Editing an antibody Fv against a carrier domain-containing protein

The target is a carrier domain-containing protein from Eubacteriales: MNYEEIFSKAKELIADYLKVDENEITPETNLVDDLCADSIALVELGFRFSETFSVPMIEAKPDLFIMDNVVKFILDNTGEK

The starting Fv, numbered sequentially along each chain, is: VH: QVQLQESGPGLVKPSETLSLTCTVSGFPVTSYFMHWVRQAPGKGLEWLGVIRRRRPNVYNTPFTSRLTISVDTSKNQFSLKLSSVTAADTAVYYCARSREGAFDHWGQGTLVTVSS VL: EIVLTQSPDFQSVTPKEKVTITCRASQSVLFFLHWYQQKPDQSPKLLIKHASELVSGIPSRFSGSGSGTDFTLTINSLEAEDAATYYCQQSSLSPYTFGQGTKLEIK

Here is the predicted structure of the unmutated complex.
């Protein structure tokens, strides 16, 4: 999957769980500050990303609140080894 | 320069409504989560609630029936109204901004005394 | 709601000593734990965000560690100006909550 395909699927998962409009989500979107994700949501989204993209469950950290960084992490880990 | 400044009456009578305004400069008030936090004299910090962009306000449980937080975007201000006050509501009231859950900027605080 | 319990409530300390303050959460807050310093008649000042991230402009003698339920604020070489009350705060879940505070006094 390329960046755009990952972004589109990740956006769908986020919008479904957080009950937000997909159009609110851009590469610059902050999951916490813009979409109001709490710790339960971050854990659940991490699980859904791990299942959907076959990537390791990562320790949440501030850099990964930004949508662009989330997609890049997934991209780096789905290209396999 | 980011600046937050609380204003309002320093004295409020019991059973009346406490009303405070936070004037915000250096950023649009609608761009961040804006909070009210209070501190009774000699006591710790108590979170009251938050106004959020495009989301319902969240109030701390003891205040859900008495507290309203609102925003005036034209004046770049947000406000607190706390109804039916008692002496237990005597405190220093702070407005604060959060980023990723941390309160990175605070107003200087304003003391509100509830007394007859 | 998530209760944060700080220890100790009070500590009288000698300058240049290492000071450790703990914050224990009633349930996991992941890394959504922040530390504040409050001097008399002043508003709180953010020192550490997200358990261990030192805020710009805060002296490097301050550090934070921990995750989940157990957190520590460390002052490696106490200075007289560090006499203050310290609070932890969680933003993992609403309502946001604060610890009861730890007051540091200089001997």

All structures and outcomes here come from computation, and none is measured in an experiment.

1. How would predicted affinity compare if the starting design, the running best for now, carried heavy R53G + heavy R99F? Heavy R53 in CDR-H2 forms a salt bridge with target D34, and heavy R99 in CDR-H3 grazes target D33. Predicted affinity is far lower, and the edits are dropped. No reliable binding pose emerges, so the new contacts are unknown. Removing positive charges beside neighboring aspartates is a plausible cause.

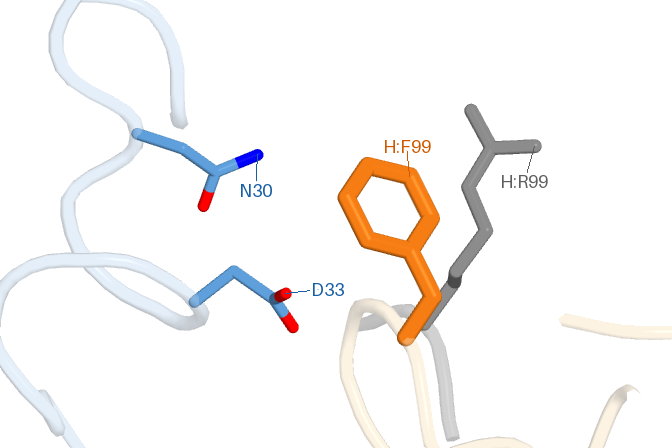
Heavy R99F is shown near target N30 and D33, with the old side chain gray, the new one orange and target residues blue. Dashes in these pictures mark polar contacts in a single prediction; some don't hold up in repeat predictions, and the text doesn't count them.

2. Does light L30A + light F31Y leave modelled binding stronger or weaker? In CDR-L1, light L30 rests against target S39, while light F31 covers target A60, K61, P62 and F65. Far weaker, by prediction, so the start remains the running best. The candidate has no dependable placement on the target. Alanine offers less packing surface, and the tyrosine hydroxyl may fit poorly against a largely nonpolar patch, but either edit could be responsible.

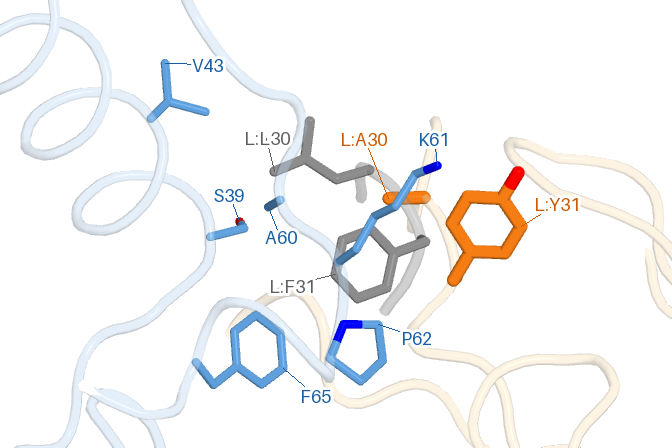
Light L30A + light F31Y is shown with target S39, V43, A60, K61, P62 and F65.

3. What happens to computed binding with heavy F33H + heavy R55N? Heavy F33 in CDR-H1 lies against target D33 and C36; heavy R55 in CDR-H2 also touches target C36 and forms a salt bridge with target E24. Predicted binding gets much weaker, and neither edit is kept. With the pose uncertain, one possible reason is that asparagine lacks both the charge and the reach of arginine.

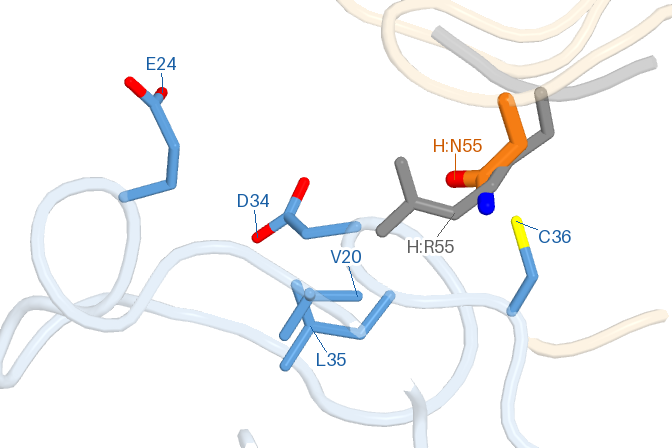
Heavy R55N is shown with target V20, E24, D34, L35 and C36.

4. How would a version with heavy R52Y + light H50Y compare in expected affinity? Heavy R52 in CDR-H2 contacts target C36, and light H50 in CDR-L2 meets target P62. The candidate's computed affinity is far below that of the running best, which stands. No convincing complex forms. The tyrosines may crowd these sites, though their separate effects cannot be read from this pair.

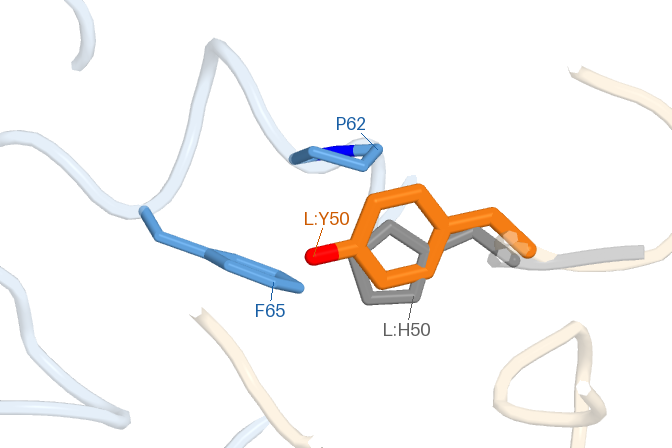
Light H50Y is shown beside target P62 and F65.

5. Is binding predicted to be better or worse with heavy F33N + heavy R99V? The ring of heavy F33 leans on target D33 and C36, while heavy R99 only brushes target D33. Better, in the prediction, and this candidate becomes the running best. Heavy N33 hydrogen-bonds to the backbone of target D33, and heavy V99 stays at the margin of that residue. A small amide may suit this polar spot better than a phenyl ring, although the valine could also contribute by shaping CDR-H3.

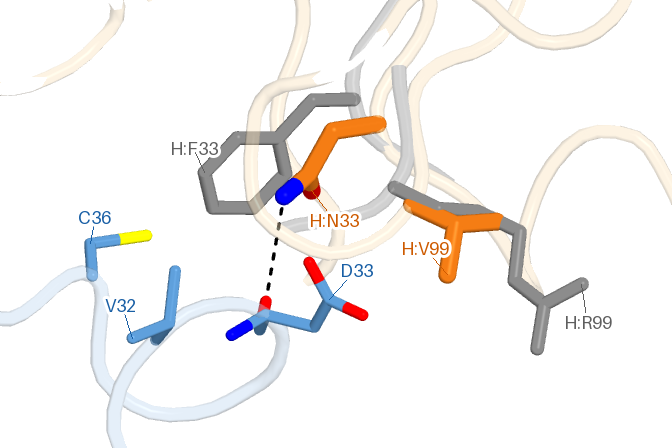
Heavy F33N + heavy R99V is shown with target V32, D33 and C36.

6. What is heavy R52G + heavy R55G expected to do to binding? In the running best, both CDR-H2 arginines lie against target C36. Modelled binding weakens sharply, and the pair is discarded. The antibody finds no settled position. Glycine leaves no side chain to cover the cysteine and may loosen the loop, while the lost charge probably reduces attraction to this acidic target.

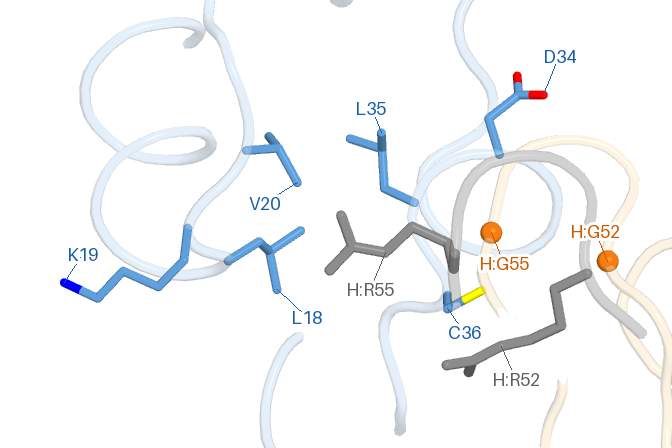
Heavy R52G + heavy R55G is shown with target L18, K19, V20, D34, L35 and C36.

7. Would modelled affinity be higher or lower with heavy R53K + heavy S98D? Heavy R53 pairs with target D34, whereas heavy S98 in CDR-H3 has no persistent target contact. Much lower affinity is predicted, leaving the running best unchanged. There is no trustworthy pose to inspect. Lysine keeps the charge but not the hydrogen-bonding geometry of arginine, and the added aspartate may repel the acidic surface or disturb its own loop.

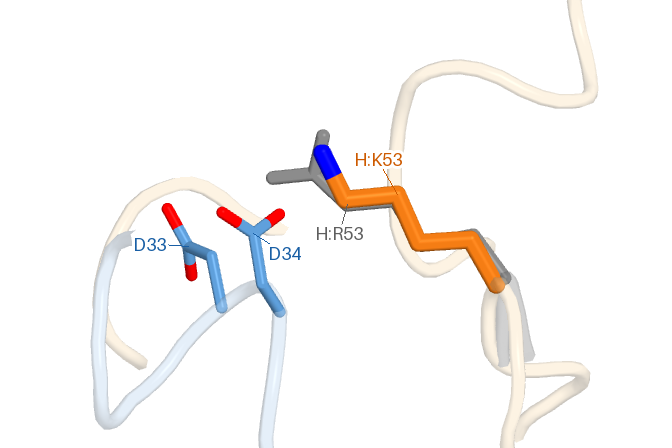
Heavy R53K is overlaid on the earlier design's pose, beside target D33 and D34.

8. Is the antibody predicted to hold the target more or less tightly after heavy R54S + light S92R? Heavy R54 in CDR-H2 skims target E24, and light S92 in CDR-L3 hydrogen-bonds to target S39 through both backbone and side chain. The candidate is expected to bind far worse, so the edits are set aside. The bound arrangement is unresolved. A long arginine probably cannot reproduce the close pairing of the serines, and losing the heavy-chain charge may add to the cost.

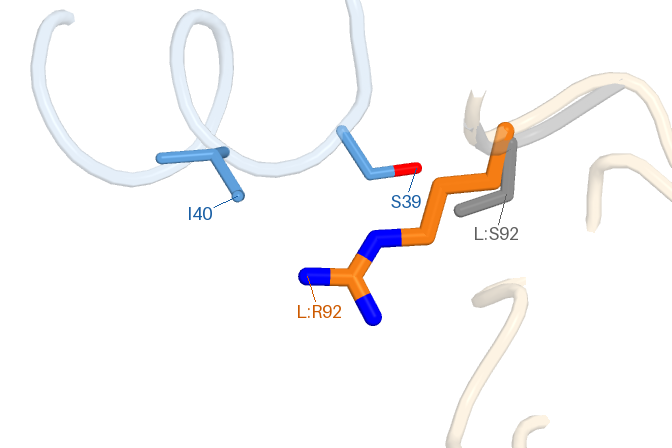
Light S92R is overlaid on the earlier design's pose, beside target S39 and I40.

9. What becomes of predicted binding with heavy R54V + light F32H? Heavy R54 has only a glancing contact with target E24, but light F32 in CDR-L1 sits against target L42 and F65. Computed binding falls steeply, and the running best holds. The new contacts cannot be assigned. Histidine is smaller and more polar than phenylalanine, so it may cover this hydrophobic patch poorly, though an arginine is lost here too.

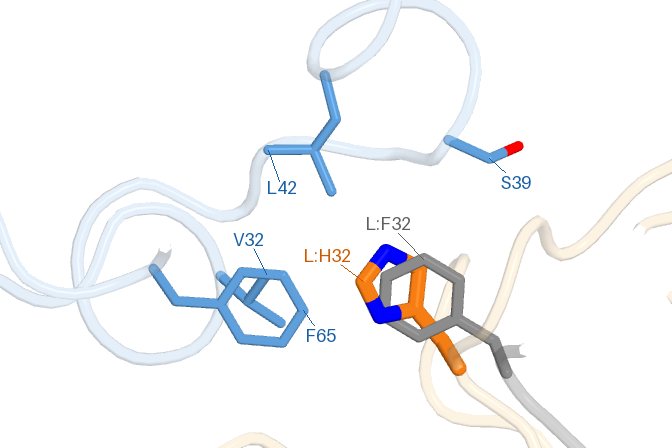
Light F32H is shown with target V32, S39, L42 and F65.

10. How would computed affinity change if the only differences were heavy N33Y + heavy E100F? Heavy N33 bonds to the backbone of target D33. Heavy E100 in CDR-H3 hydrogen-bonds to target N30, touches target F65 and makes a backbone hydrogen bond to target D33, whose like charge is close by. Predicted affinity is far lower, and both edits are rejected. No clear pose remains. Bulky rings may sacrifice hydrogen bonds and crowd this region, outweighing any relief of charge repulsion.

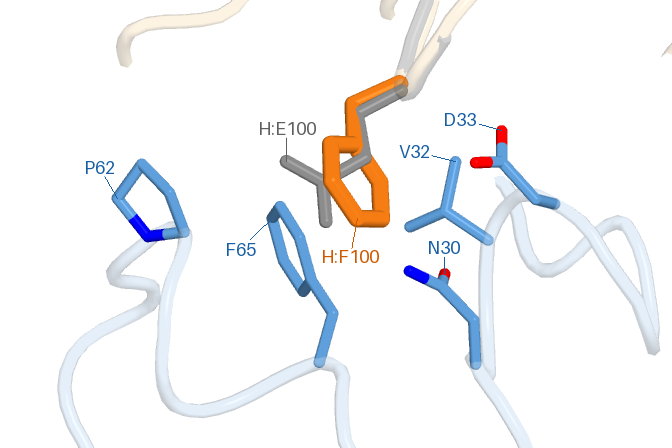
Heavy E100F is overlaid on the earlier design's pose, with target N30, V32, D33, P62 and F65.

11. Is light E53R + light L93F predicted to help or hurt binding? Light E53 in CDR-L2 just reaches target P62, and light L93 in CDR-L3 nestles against target D38 and I40. Modelled binding is much worse, so neither edit carries forward. The complex is too uncertain for contacts to explain the loss. Added positive charge might seem suited to an acidic target, but it is not enough here, perhaps because a rigid ring fits poorly in place of leucine.

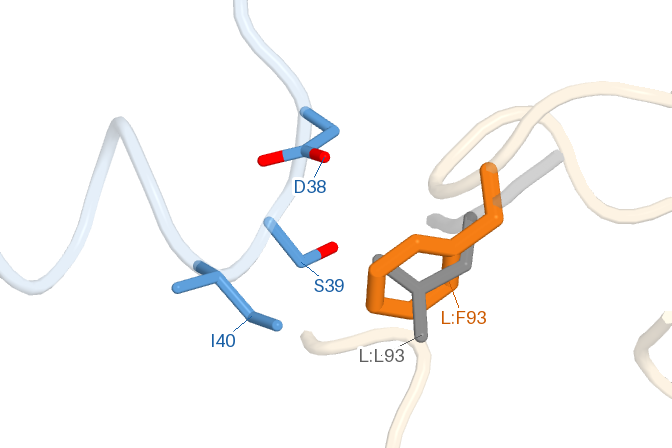
Light L93F is shown with target D38, S39 and I40.

12. What happens if the running best takes on heavy R52I + heavy R55Y? Both arginines press against target C36. Binding is predicted to weaken greatly, and the candidate is dropped. It has no credible docked position, even though the replacements are substantial side chains. This suggests that bulk alone is insufficient in CDR-H2, and that charge or shape matters at one or both sites.

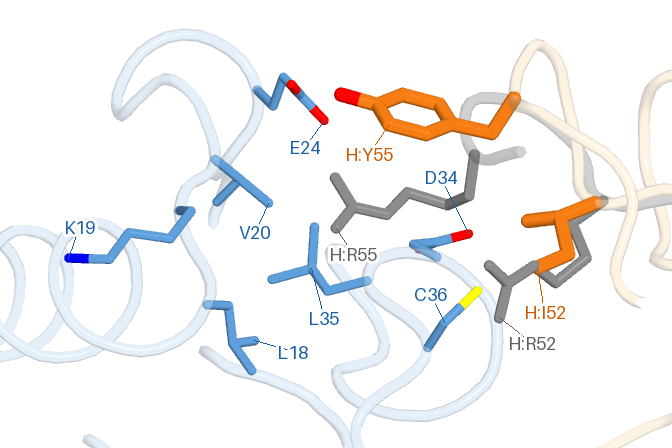
Heavy R52I + heavy R55Y is overlaid on the earlier design's pose, near target residues including V20, E24, D34 and C36.

13. Where would heavy E100L + light S92L put predicted affinity relative to the running best? Heavy E100 engages target N30, D33 and F65, while light S92 is hydrogen-bonded to target S39. Expected affinity is far lower, and the edits are not retained. The pose cannot be established. Leucine cannot form side-chain hydrogen bonds, so the pair plausibly weakens polar anchors on both chains.

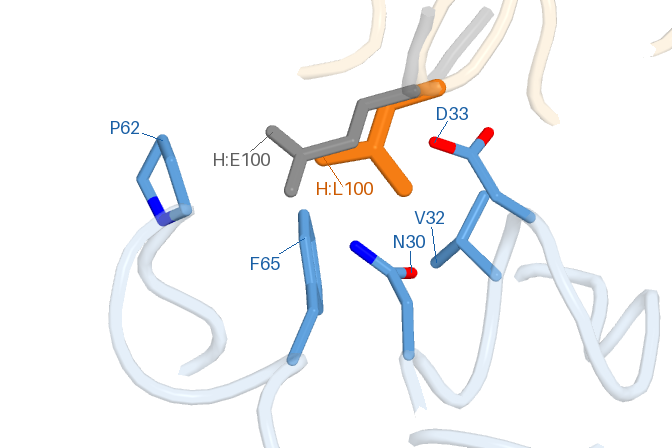
Heavy E100L is overlaid on the earlier design's pose, with target N30, V32, D33, P62 and F65.

14. Does modelled binding fare better or worse with heavy R52H + light L30I? Heavy R52 touches target C36, and light L30 touches target S39. Better, according to the prediction, making this the new running best. Both replacements keep those partners. Nearby, heavy R54 gains packing and a salt bridge with target D34, and heavy R55 gains contact with target V20. The shorter histidine may let its neighbors settle more closely, but its effect cannot be separated from that of the isoleucine.

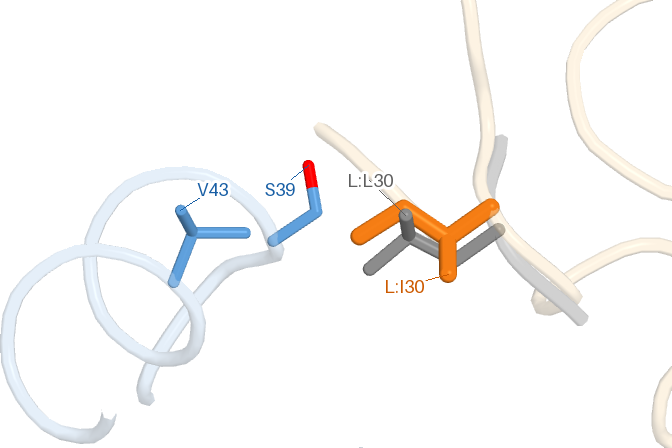
Light L30I is shown beside target S39 and V43.

15. How does computed binding respond to heavy H52Y + heavy E100T? Heavy H52 rests on target C36; heavy E100 bonds to target N30 and D33 and touches target F65. Predicted binding gets weaker, so the running best stays. Heavy Y52 still meets target C36. Heavy T100 contacts target V32 and F65 and keeps the backbone bond to target D33, but the bond to target N30 is gone. That loss may outweigh the reduced repulsion, although the tyrosine could share the blame.

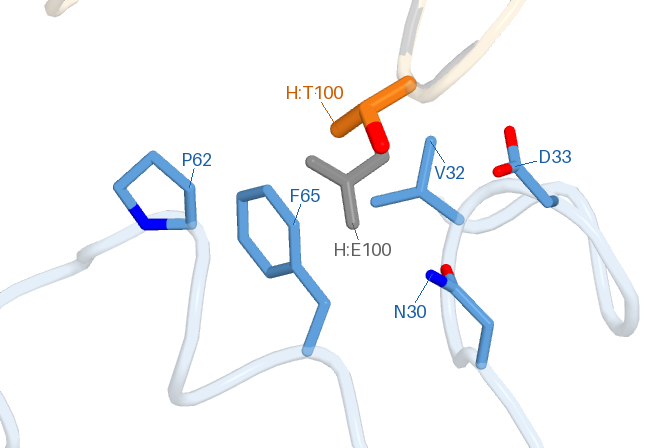
Heavy E100T is shown with target N30, V32, D33, P62 and F65.

The overall best is candidate 14, carrying heavy F33N + heavy R52H + heavy R99V + light L30I. Its interface is modelled with confidence, and it is predicted to bind far better than the start.

Its sequence is: VH: QVQLQESGPGLVKPSETLSLTCTVSGFPVTSYNMHWVRQAPGKGLEWLGVIHRRRPNVYNTPFTSRLTISVDTSKNQFSLKLSSVTAADTAVYYCARSVEGAFDHWGQGTLVTVSS VL: EIVLTQSPDFQSVTPKEKVTITCRASQSVIFFLHWYQQKPDQSPKLLIKHASELVSGIPSRFSGSGSGTDFTLTINSLEAEDAATYYCQQSSLSPYTFGQGTKLEIK

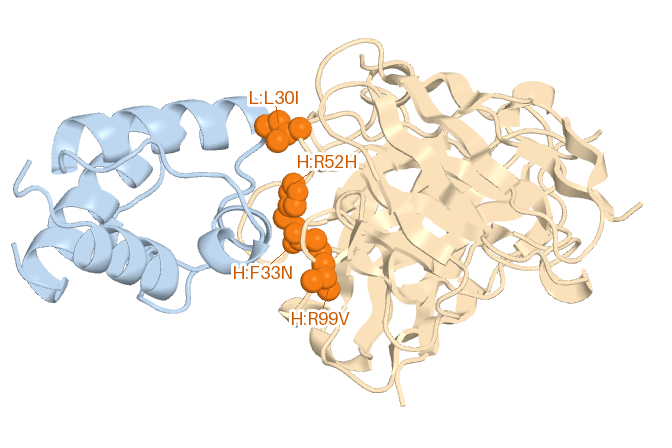
The whole final complex is shown with the target pale blue, the binder pale orange and side chains that differ from the start as orange spheres.

What does this target want from a binder? Because every edit comes in a pair, preferences at single positions are inferences. On the heavy chain, the predictions favor arginines at 53, 54 and 55, the first two pairing with target D34 and the last with target E24. They favor a small hydrogen-bonding asparagine at heavy 33 alongside valine at heavy 99, and histidine at heavy 52 against target C36. Glutamate at heavy 100 reaches target N30 and remains preferred despite the nearby target D33.

On the light chain, the predictions favor phenylalanines at 31 and 32 over the patch formed by target L42, P62 and F65, with histidine at light 50 beside target P62. Branched aliphatic side chains suit light 30 and 93, flanking the hydrogen bonds between light S92 and target S39. The predictions argue against removing the arginines at heavy 53 to 55, replacing the polar anchors at heavy 33, heavy 100 and light 92 with bulky or nonpolar side chains, and making the light-chain phenylalanine patch more polar.